Engineer: The target is UDP-N-acetylmuramoyl-L-alanyl-D-glutamate synthetase from a Chloroflexota bacterium, possibly a single domain of it.

Target sequence: MRAGVEGFGGVPHRLELVRTWGGAAWYNDSIATAPERAIAAICAFDEPLVLLLGGRDKKLPWDELATLIHQRVDHVILFGEAADLIERAIRSQASERPYTLARCEDLRQAVQAVAEVVEPGDVVLLSPGGTSFDAFRDFAERGEQYRLWVNELS

Starting minibinder: GLKHDIRIPFERDGVQYHLLVSAEKGSFDISPPMPPGKALKLERRFADAVREAKDDADARRRIEAIVNQ

Modelled complex:
Amino acid sequence: MRAGVEGFGGVPHRLELVRTWGGAAWYNDSIATAPERAIAAICAFDEPLVLLLGGRDKKLPWDELATLIHQRVDHVILFGEAADLIERAIRSQASERPYTLARCEDLRQAVQAVAEVVEPGDVVLLSPGGTSFDAFRDFAERGEQYRLWVNELS
Amino acid sequence: GLKHDIRIPFERDGVQYHLLVSAEKGSFDISPPMPPGKALKLERRFADAVREAKDDADARRRIEAIVNQ
Repeated sequence: MRAGVEGFGGVPHRLELVRTWGGAAWYNDSIATAPERAIAAICAFDEPLVLLLGGRDKKLPWDELATLIHQRVDHVILFGEAADLIERAIRSQASERPYTLARCEDLRQAVQAVAEVVEPGDVVLLSPGGTSFDAFRDFAERGEQYRLWVNELS
Repeated sequence: GLKHDIRIPFERDGVQYHLLVSAEKGSFDISPPMPPGKALKLERRFADAVREAKDDADARRRIEAIVNQ
């Protein structure tokens, strides 16, 4: 199952399907304000993943998420204050499986970058692993802005 | 996977780049930095090339084809 709650409006910002665009299903999991929440979100999908990670670090470990990324995620897009820390966690681990990783200045640029790379069958997953306070009032505002920017894609 | 790192110079949009493909880390490094969307688009093709390649030489040939059109 792709979401914890499906159907009647769902739970906003928790594995919320926003749109199908570019042949990809774009999900909003802005509620993921810790790395363990992002781990759970990744595990909900079998499709090729384009994962957006970022925000502000809560001084929590990223090692387990980085390990899962090397097992399951093909494309990583980083944004926000935690981008450098997350990149180091991911790149410091050995992996024989190729992956892509890009740094973006902010979530809006991240959405635009993902739009250039998606292919049919991909899942795009915003599951940041960090809090939103580096750029947003709260995770709900982050999720609302993500939804708006995804809906603006043409 | 790759046995050895691959290093490929290439030009795109008038800029001279260098690609490092890390055998140990599975990563792609393009320097100087490319705009993120363009980098991701190329890197996705590089990742596919590495996955499909029979050996390091085949991976290099496939990646060279990508950057040279």

Analyst: All structures and outcomes here are computed predictions, and none comes from a laboratory measurement.

Engineer: What does Glu43Asp do in the binder's first helix?

Analyst: It ranks lower than the starting design, which remains the baseline. Glu43 rests against the target's Thr100, whereas the Asp variant cannot be placed reliably. Aspartate keeps the charge but is one carbon shorter, so it may not reach that strand as well.

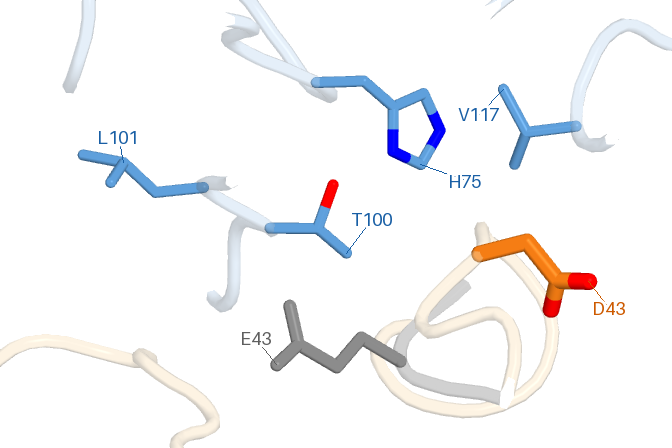
Glu43Asp laid onto the earlier pose near the target's Thr100 and Leu101, with the old side chain gray, the new one orange and target residues blue. The close-ups each come from a single predicted structure, whose polar contacts are dashed; only those that persist from model to model count as bonds in the text.

Engineer: And Tyr17Arg, in the binder's second strand?

Analyst: Predicted binding is weaker. Tyr17 has no lasting contact with the target, and the variant's position is uncertain, so contacts offer no explanation. The aromatic ring might support the binder's own fold.

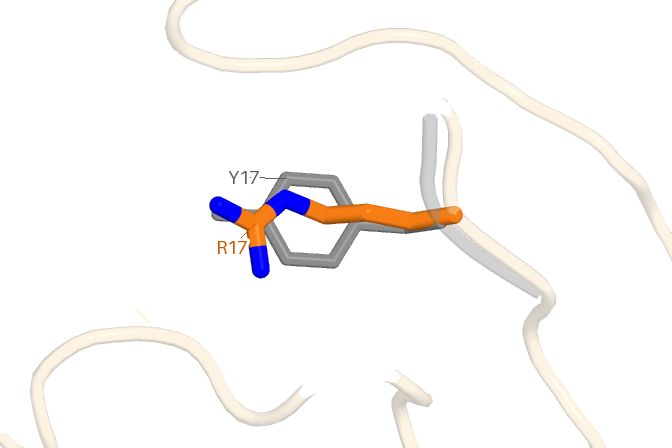
Tyr17Arg laid onto the earlier pose, with no target residue close enough to draw.

Engineer: How does Arg51Tyr fare, late in the first helix?

Analyst: It scores below the baseline. Arg51 forms a salt bridge with the target's Asp74, and both packs against Pro98 and hydrogen-bonds to its backbone. Tyrosine gives no dependable arrangement, perhaps because a rigid, neutral ring cannot replace that flexible, charged reach.

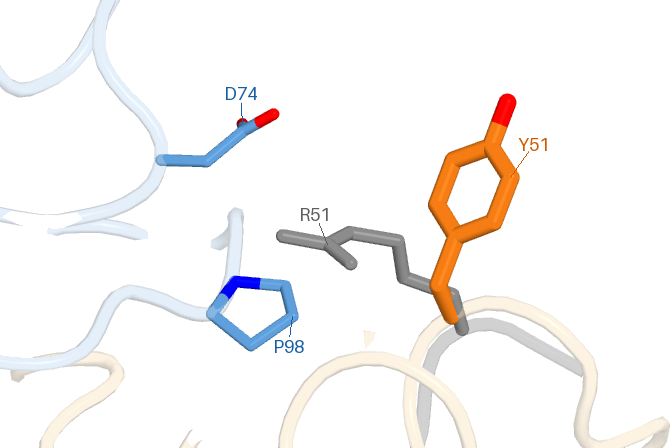
Arg51Tyr beside the target's Asp74 and Pro98.

Engineer: What about Arg12His + Glu43Gln + Asp48Lys?

Analyst: This candidate ranks far higher and becomes the baseline. Gln43 still lies against the target's Thr100 and adds a hydrogen bond to the Leu101 backbone; an amide can donate one where a carboxylate cannot. Asp48, in the same helix, sat near the target's negative Glu119, and lysine removes that likely repulsion without making a steady contact. Position 12, in the first strand, has no persistent target contact either way.

Elsewhere, the binder's Pro36 gains packing with the target's Gln109, and its Lys41 with Glu116, while its Ala47 loosens from Pro98. This comparison alone cannot divide the credit among the mutations.

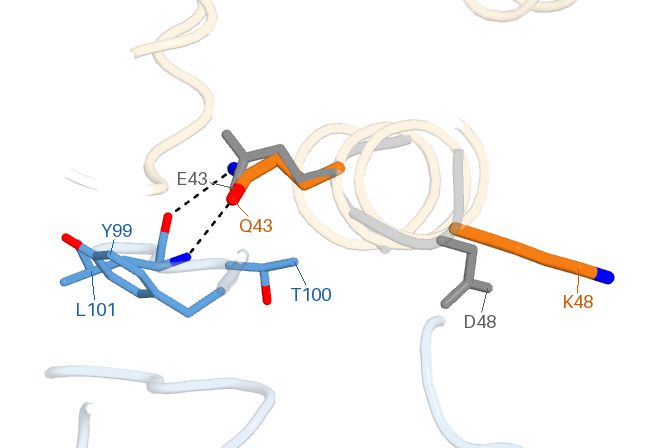
Glu43Gln + Asp48Lys, with the target's Tyr99, Thr100 and Leu101.

Engineer: Where does Arg44Val, in that same helix, land?

Analyst: Far below the baseline. Arg44 forms salt bridges with the target's Glu119 and Asp122, hydrogen-bonds to His75 and the Val117 backbone, and packs against His75, Val117 and Glu119. Valine keeps only the packing on His75 and Val117.

The binder's Pro36 also loses its packing and Gln43 its hydrogen bond, although Lys41 gains a salt bridge to the target's Glu116. This acidic patch seems to need a long, positive side chain.

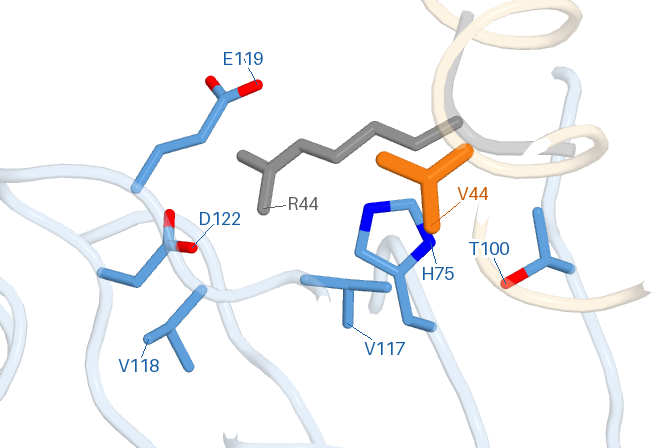
Arg44Val among the target's His75, Val117, Glu119 and Asp122.

Engineer: What happens with Gly37Lys, near the start of the helix?

Analyst: Predicted binding is much weaker. Gly37 only grazes the target's Ala113 and Glu116, and with lysine no trustworthy complex emerges. The positive charge might seem to suit Glu116, but there is probably too little room for the side chain.

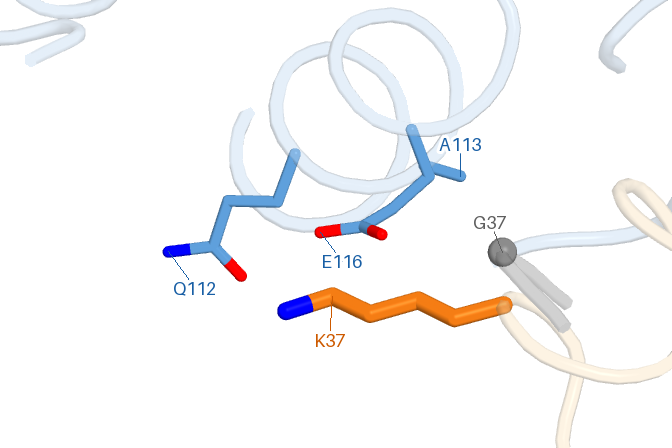
Gly37Lys facing the target's Gln112, Ala113 and Glu116.

Engineer: And Leu40Ala, one turn along?

Analyst: It ranks far lower. Leu40 fills a hydrophobic patch formed by the target's Ile77, Ala102, Ala113 and Val117. The alanine variant has no clear placement, plausibly because a methyl group leaves most of that space empty.

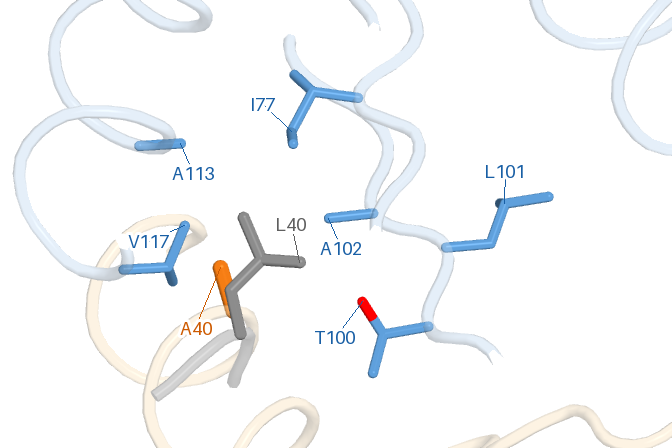
Leu40Ala amid the target's Ile77, Ala102, Ala113 and Val117.

Engineer: How about Phe28Asn + Lys41Glu + Arg51Asn?

Analyst: Together they score far below the baseline, and how the variant would dock is unclear. Phe28, in the binder's third strand, covers the target's Pro98 and Tyr99. In the helix, Lys41 leans on the target's Glu116, and Arg51 by now simply packs against Pro98. The asparagines offer less packing surface, and Glu41 would bring like charges together. Any of these could contribute.

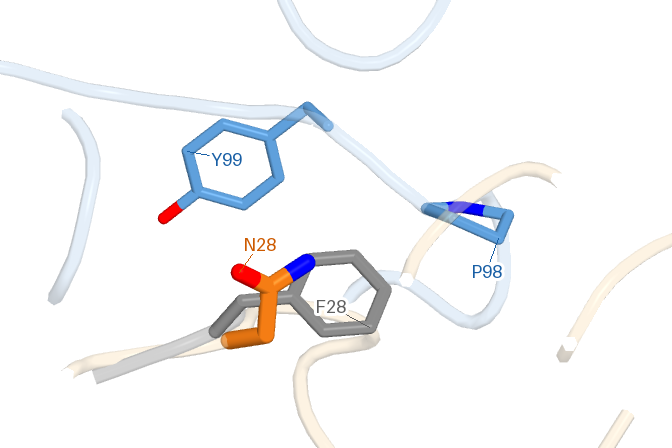
Phe28Asn laid onto the earlier pose beside the target's Pro98 and Tyr99.

Engineer: What does Gln43Glu do by itself?

Analyst: It ranks much lower. Gln43 packs on the target's Thr100 and hydrogen-bonds to the Leu101 backbone, while glutamate leaves the complex poorly defined. The side chains are nearly the same size, so the neutral amide appears to matter. This reversal supports a role for Gln43 in the earlier gain, though it says nothing about His12 or Lys48 individually.

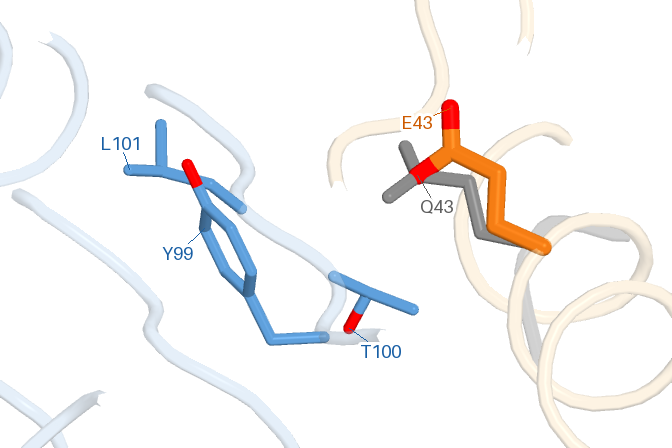
Gln43Glu next to the target's Tyr99, Thr100 and Leu101.

Engineer: And Pro36Ala, at the helix's beginning?

Analyst: It scores about level with the baseline, so proline stays. Pro36 sits against the target's Cys104 and Gln109, whereas alanine just brushes Ala102, Arg103, Cys104 and Ala113. Meanwhile, the binder's Leu40 picks up packing with the target's Thr100. The proline ring seems dispensable when its replacement is small.

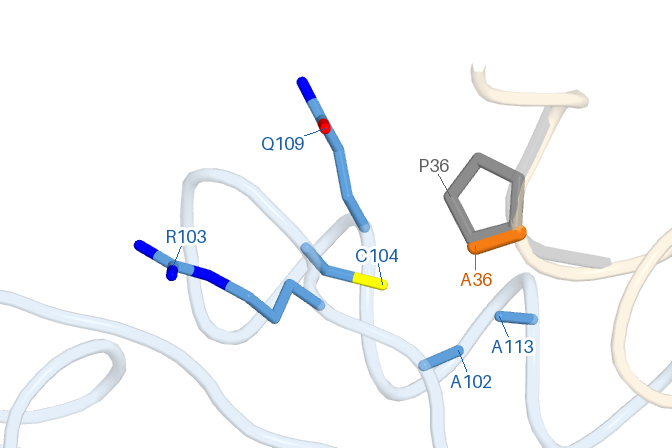
Pro36Ala near the target's Ala102, Cys104, Gln109 and Ala113.

Engineer: What comes of Pro9Ser, in the binder's first strand?

Analyst: Predicted binding is stronger, and this candidate becomes the baseline. Neither residue makes steady contact with the target, but the binder's Leu40 now also packs against the target's Thr100 and Leu101. Serine restores a backbone NH that proline lacks, which might steady the binder's sheet. That is an inference, since no direct contact explains the gain.

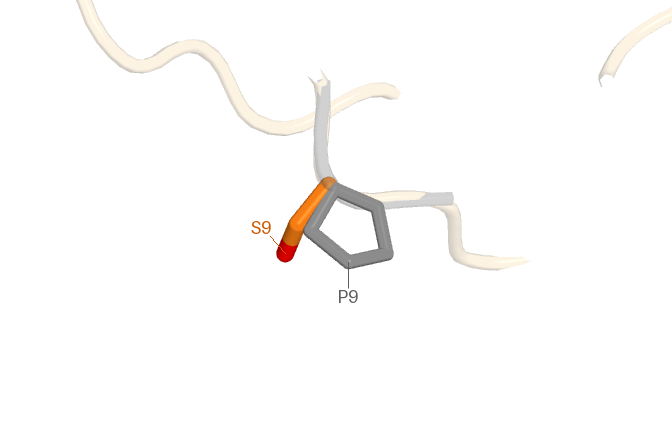
Pro9Ser, with no target residue near enough to be shown.

Engineer: With Ser9 in place, how does Gln43Glu fare?

Analyst: Again it falls far below the baseline. Gln43 has the same contacts with the target's Thr100 and Leu101, and the glutamate variant again lacks a reliable placement. The preference for the amide holds in both backgrounds.

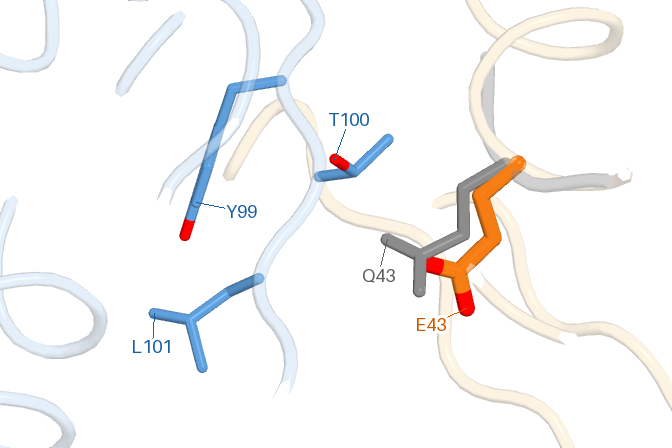
Gln43Glu in the Ser9 background, by the target's Tyr99, Thr100 and Leu101.

Engineer: What about Leu40Trp?

Analyst: That ranks far lower. Leu40 now nestles among the target's Ile77, Thr100, Leu101, Ala102, Ala113 and Val117. Tryptophan yields no convincing complex. It is hydrophobic too, but its broad ring system probably overfills the space.

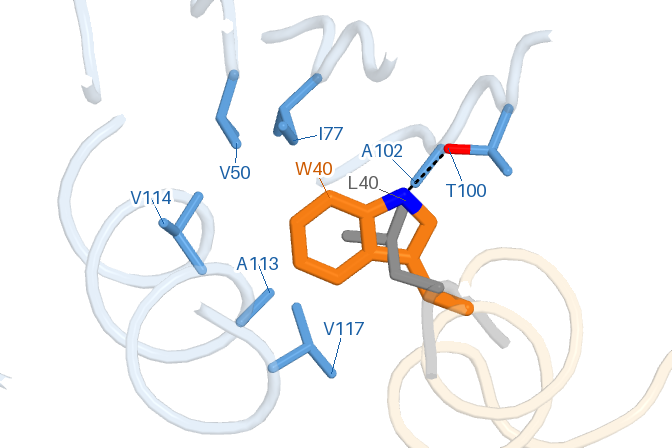
Leu40Trp with the target's Ile77, Thr100, Ala102, Ala113, Val114 and Val117.

Engineer: And Leu40Val?

Analyst: Predicted binding is much weaker, and the model cannot settle on an arrangement. Valine is shorter and branches next to the backbone, so it likely misses leucine's contacts in that pocket. Taken with alanine and tryptophan, this suggests that size and shape matter as well as hydrophobicity.

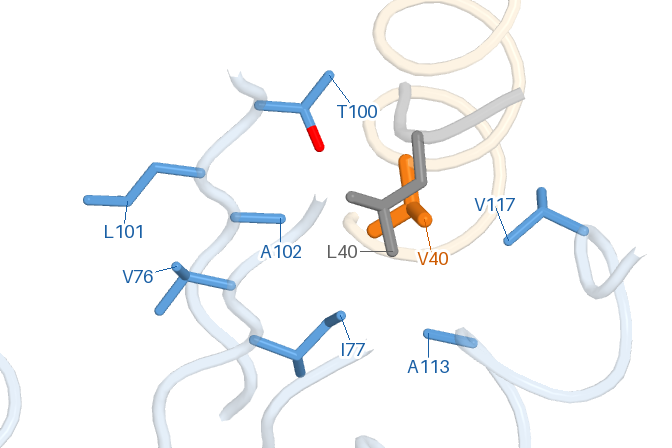
Leu40Val surrounded by the target's Ile77, Leu101, Ala102, Ala113 and Val117.

Engineer: How does Phe28Met compare?

Analyst: It scores below the baseline. Methionine keeps contact with the target's Tyr99 but trades Pro98 for Thr100. The binder's Ala47 regains packing on Pro98, yet its Pro36 loses Gln109, its Leu40 loses Leu101, and its Arg44 loses the hydrogen bond to His75. A flat aromatic ring may seat the interface better than a flexible chain.

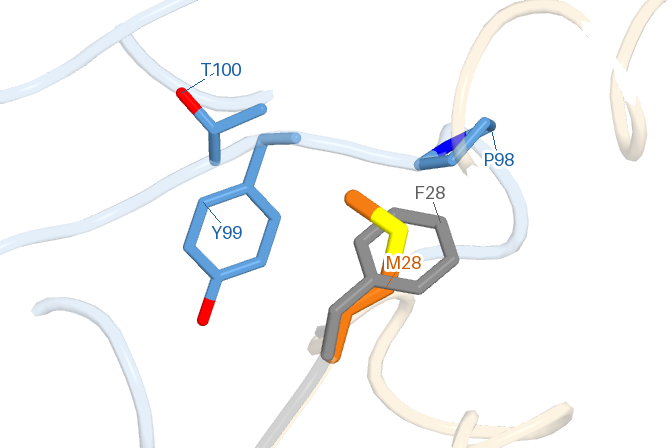
Phe28Met alongside the target's Pro98, Tyr99 and Thr100.

Engineer: What does Pro36Arg give?

Analyst: A much lower ranking. Proline's packing on the target's Cys104 and Gln109 gives way to an uncertain placement. Since alanine is tolerated, the trouble is probably arginine's bulk or its charge near the target's Arg103.

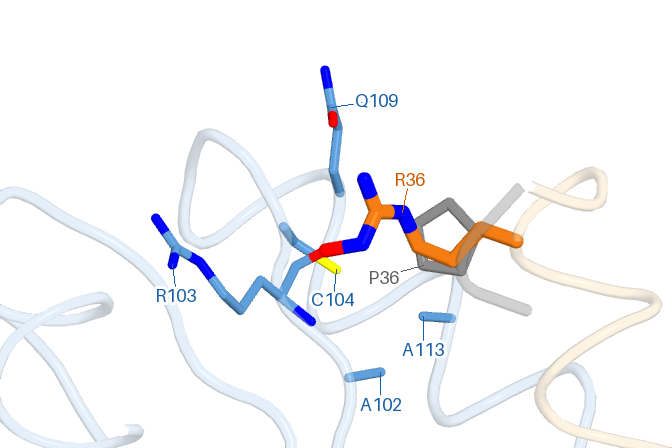
Pro36Arg near the target's Arg103, Cys104 and Gln109.

Engineer: And Ala47Glu, in the first helix?

Analyst: It ranks far below the baseline. Ala47 lightly touches the target's Pro98, and no credible complex is found with glutamate. A larger, charged group may crowd this spot or be costly to shield from water.

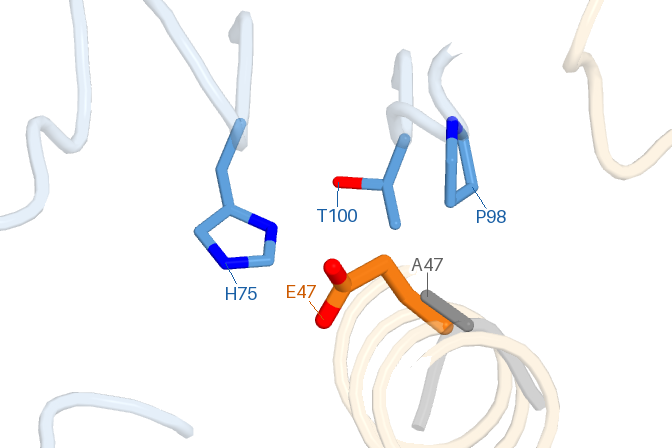
Ala47Glu by the target's His75, Pro98 and Thr100.

Engineer: Which design comes out best overall?

Analyst: The one carrying Pro9Ser + Arg12His + Glu43Gln + Asp48Lys. It ranks far above the start, and its interface is predicted with confidence.

Final sequence: GLKHDIRISFEHDGVQYHLLVSAEKGSFDISPPMPPGKALKLQRRFAKAVREAKDDADARRRIEAIVNQ

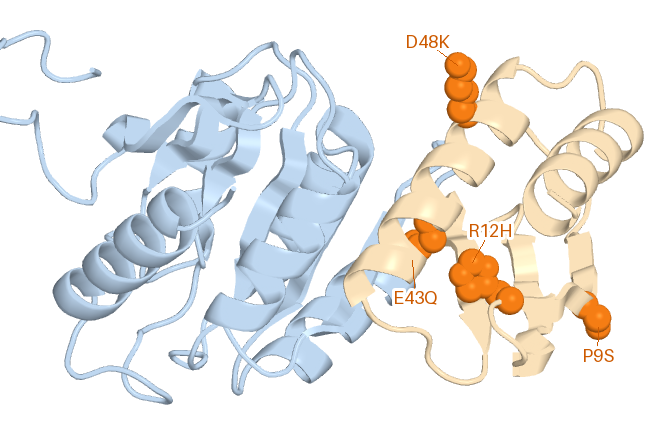
The final complex, with the target pale blue, the binder pale orange and the side chains that differ from the start as orange spheres.

Engineer: So what does this target want from a binder?

Analyst: The predictions favor a helix with leucine at 40 for the pocket around the target's Ile77 and Val117, glutamine at 43 for Thr100 and the Leu101 backbone, and arginine at 44 for Glu119 and Asp122. They prefer phenylalanine at binder position 28, over the target's Pro98 and Tyr99. Beside it, the binder's Glu24 and Gly26 make backbone hydrogen bonds to the target's Ser95, with Gly26 also reaching Tyr99, though neither is varied here.

They also favor small residues at binder positions 36, 37 and 47, keeping Tyr17 and Arg51, and serine over proline at 9. Lys48 removes a like-charge pairing, but its separate contribution is untested. The changes to avoid are an acid at 43, a smaller or much larger residue at 40, loss of the long positive side chain at 44, and bulky charged groups where the helix runs close to the target.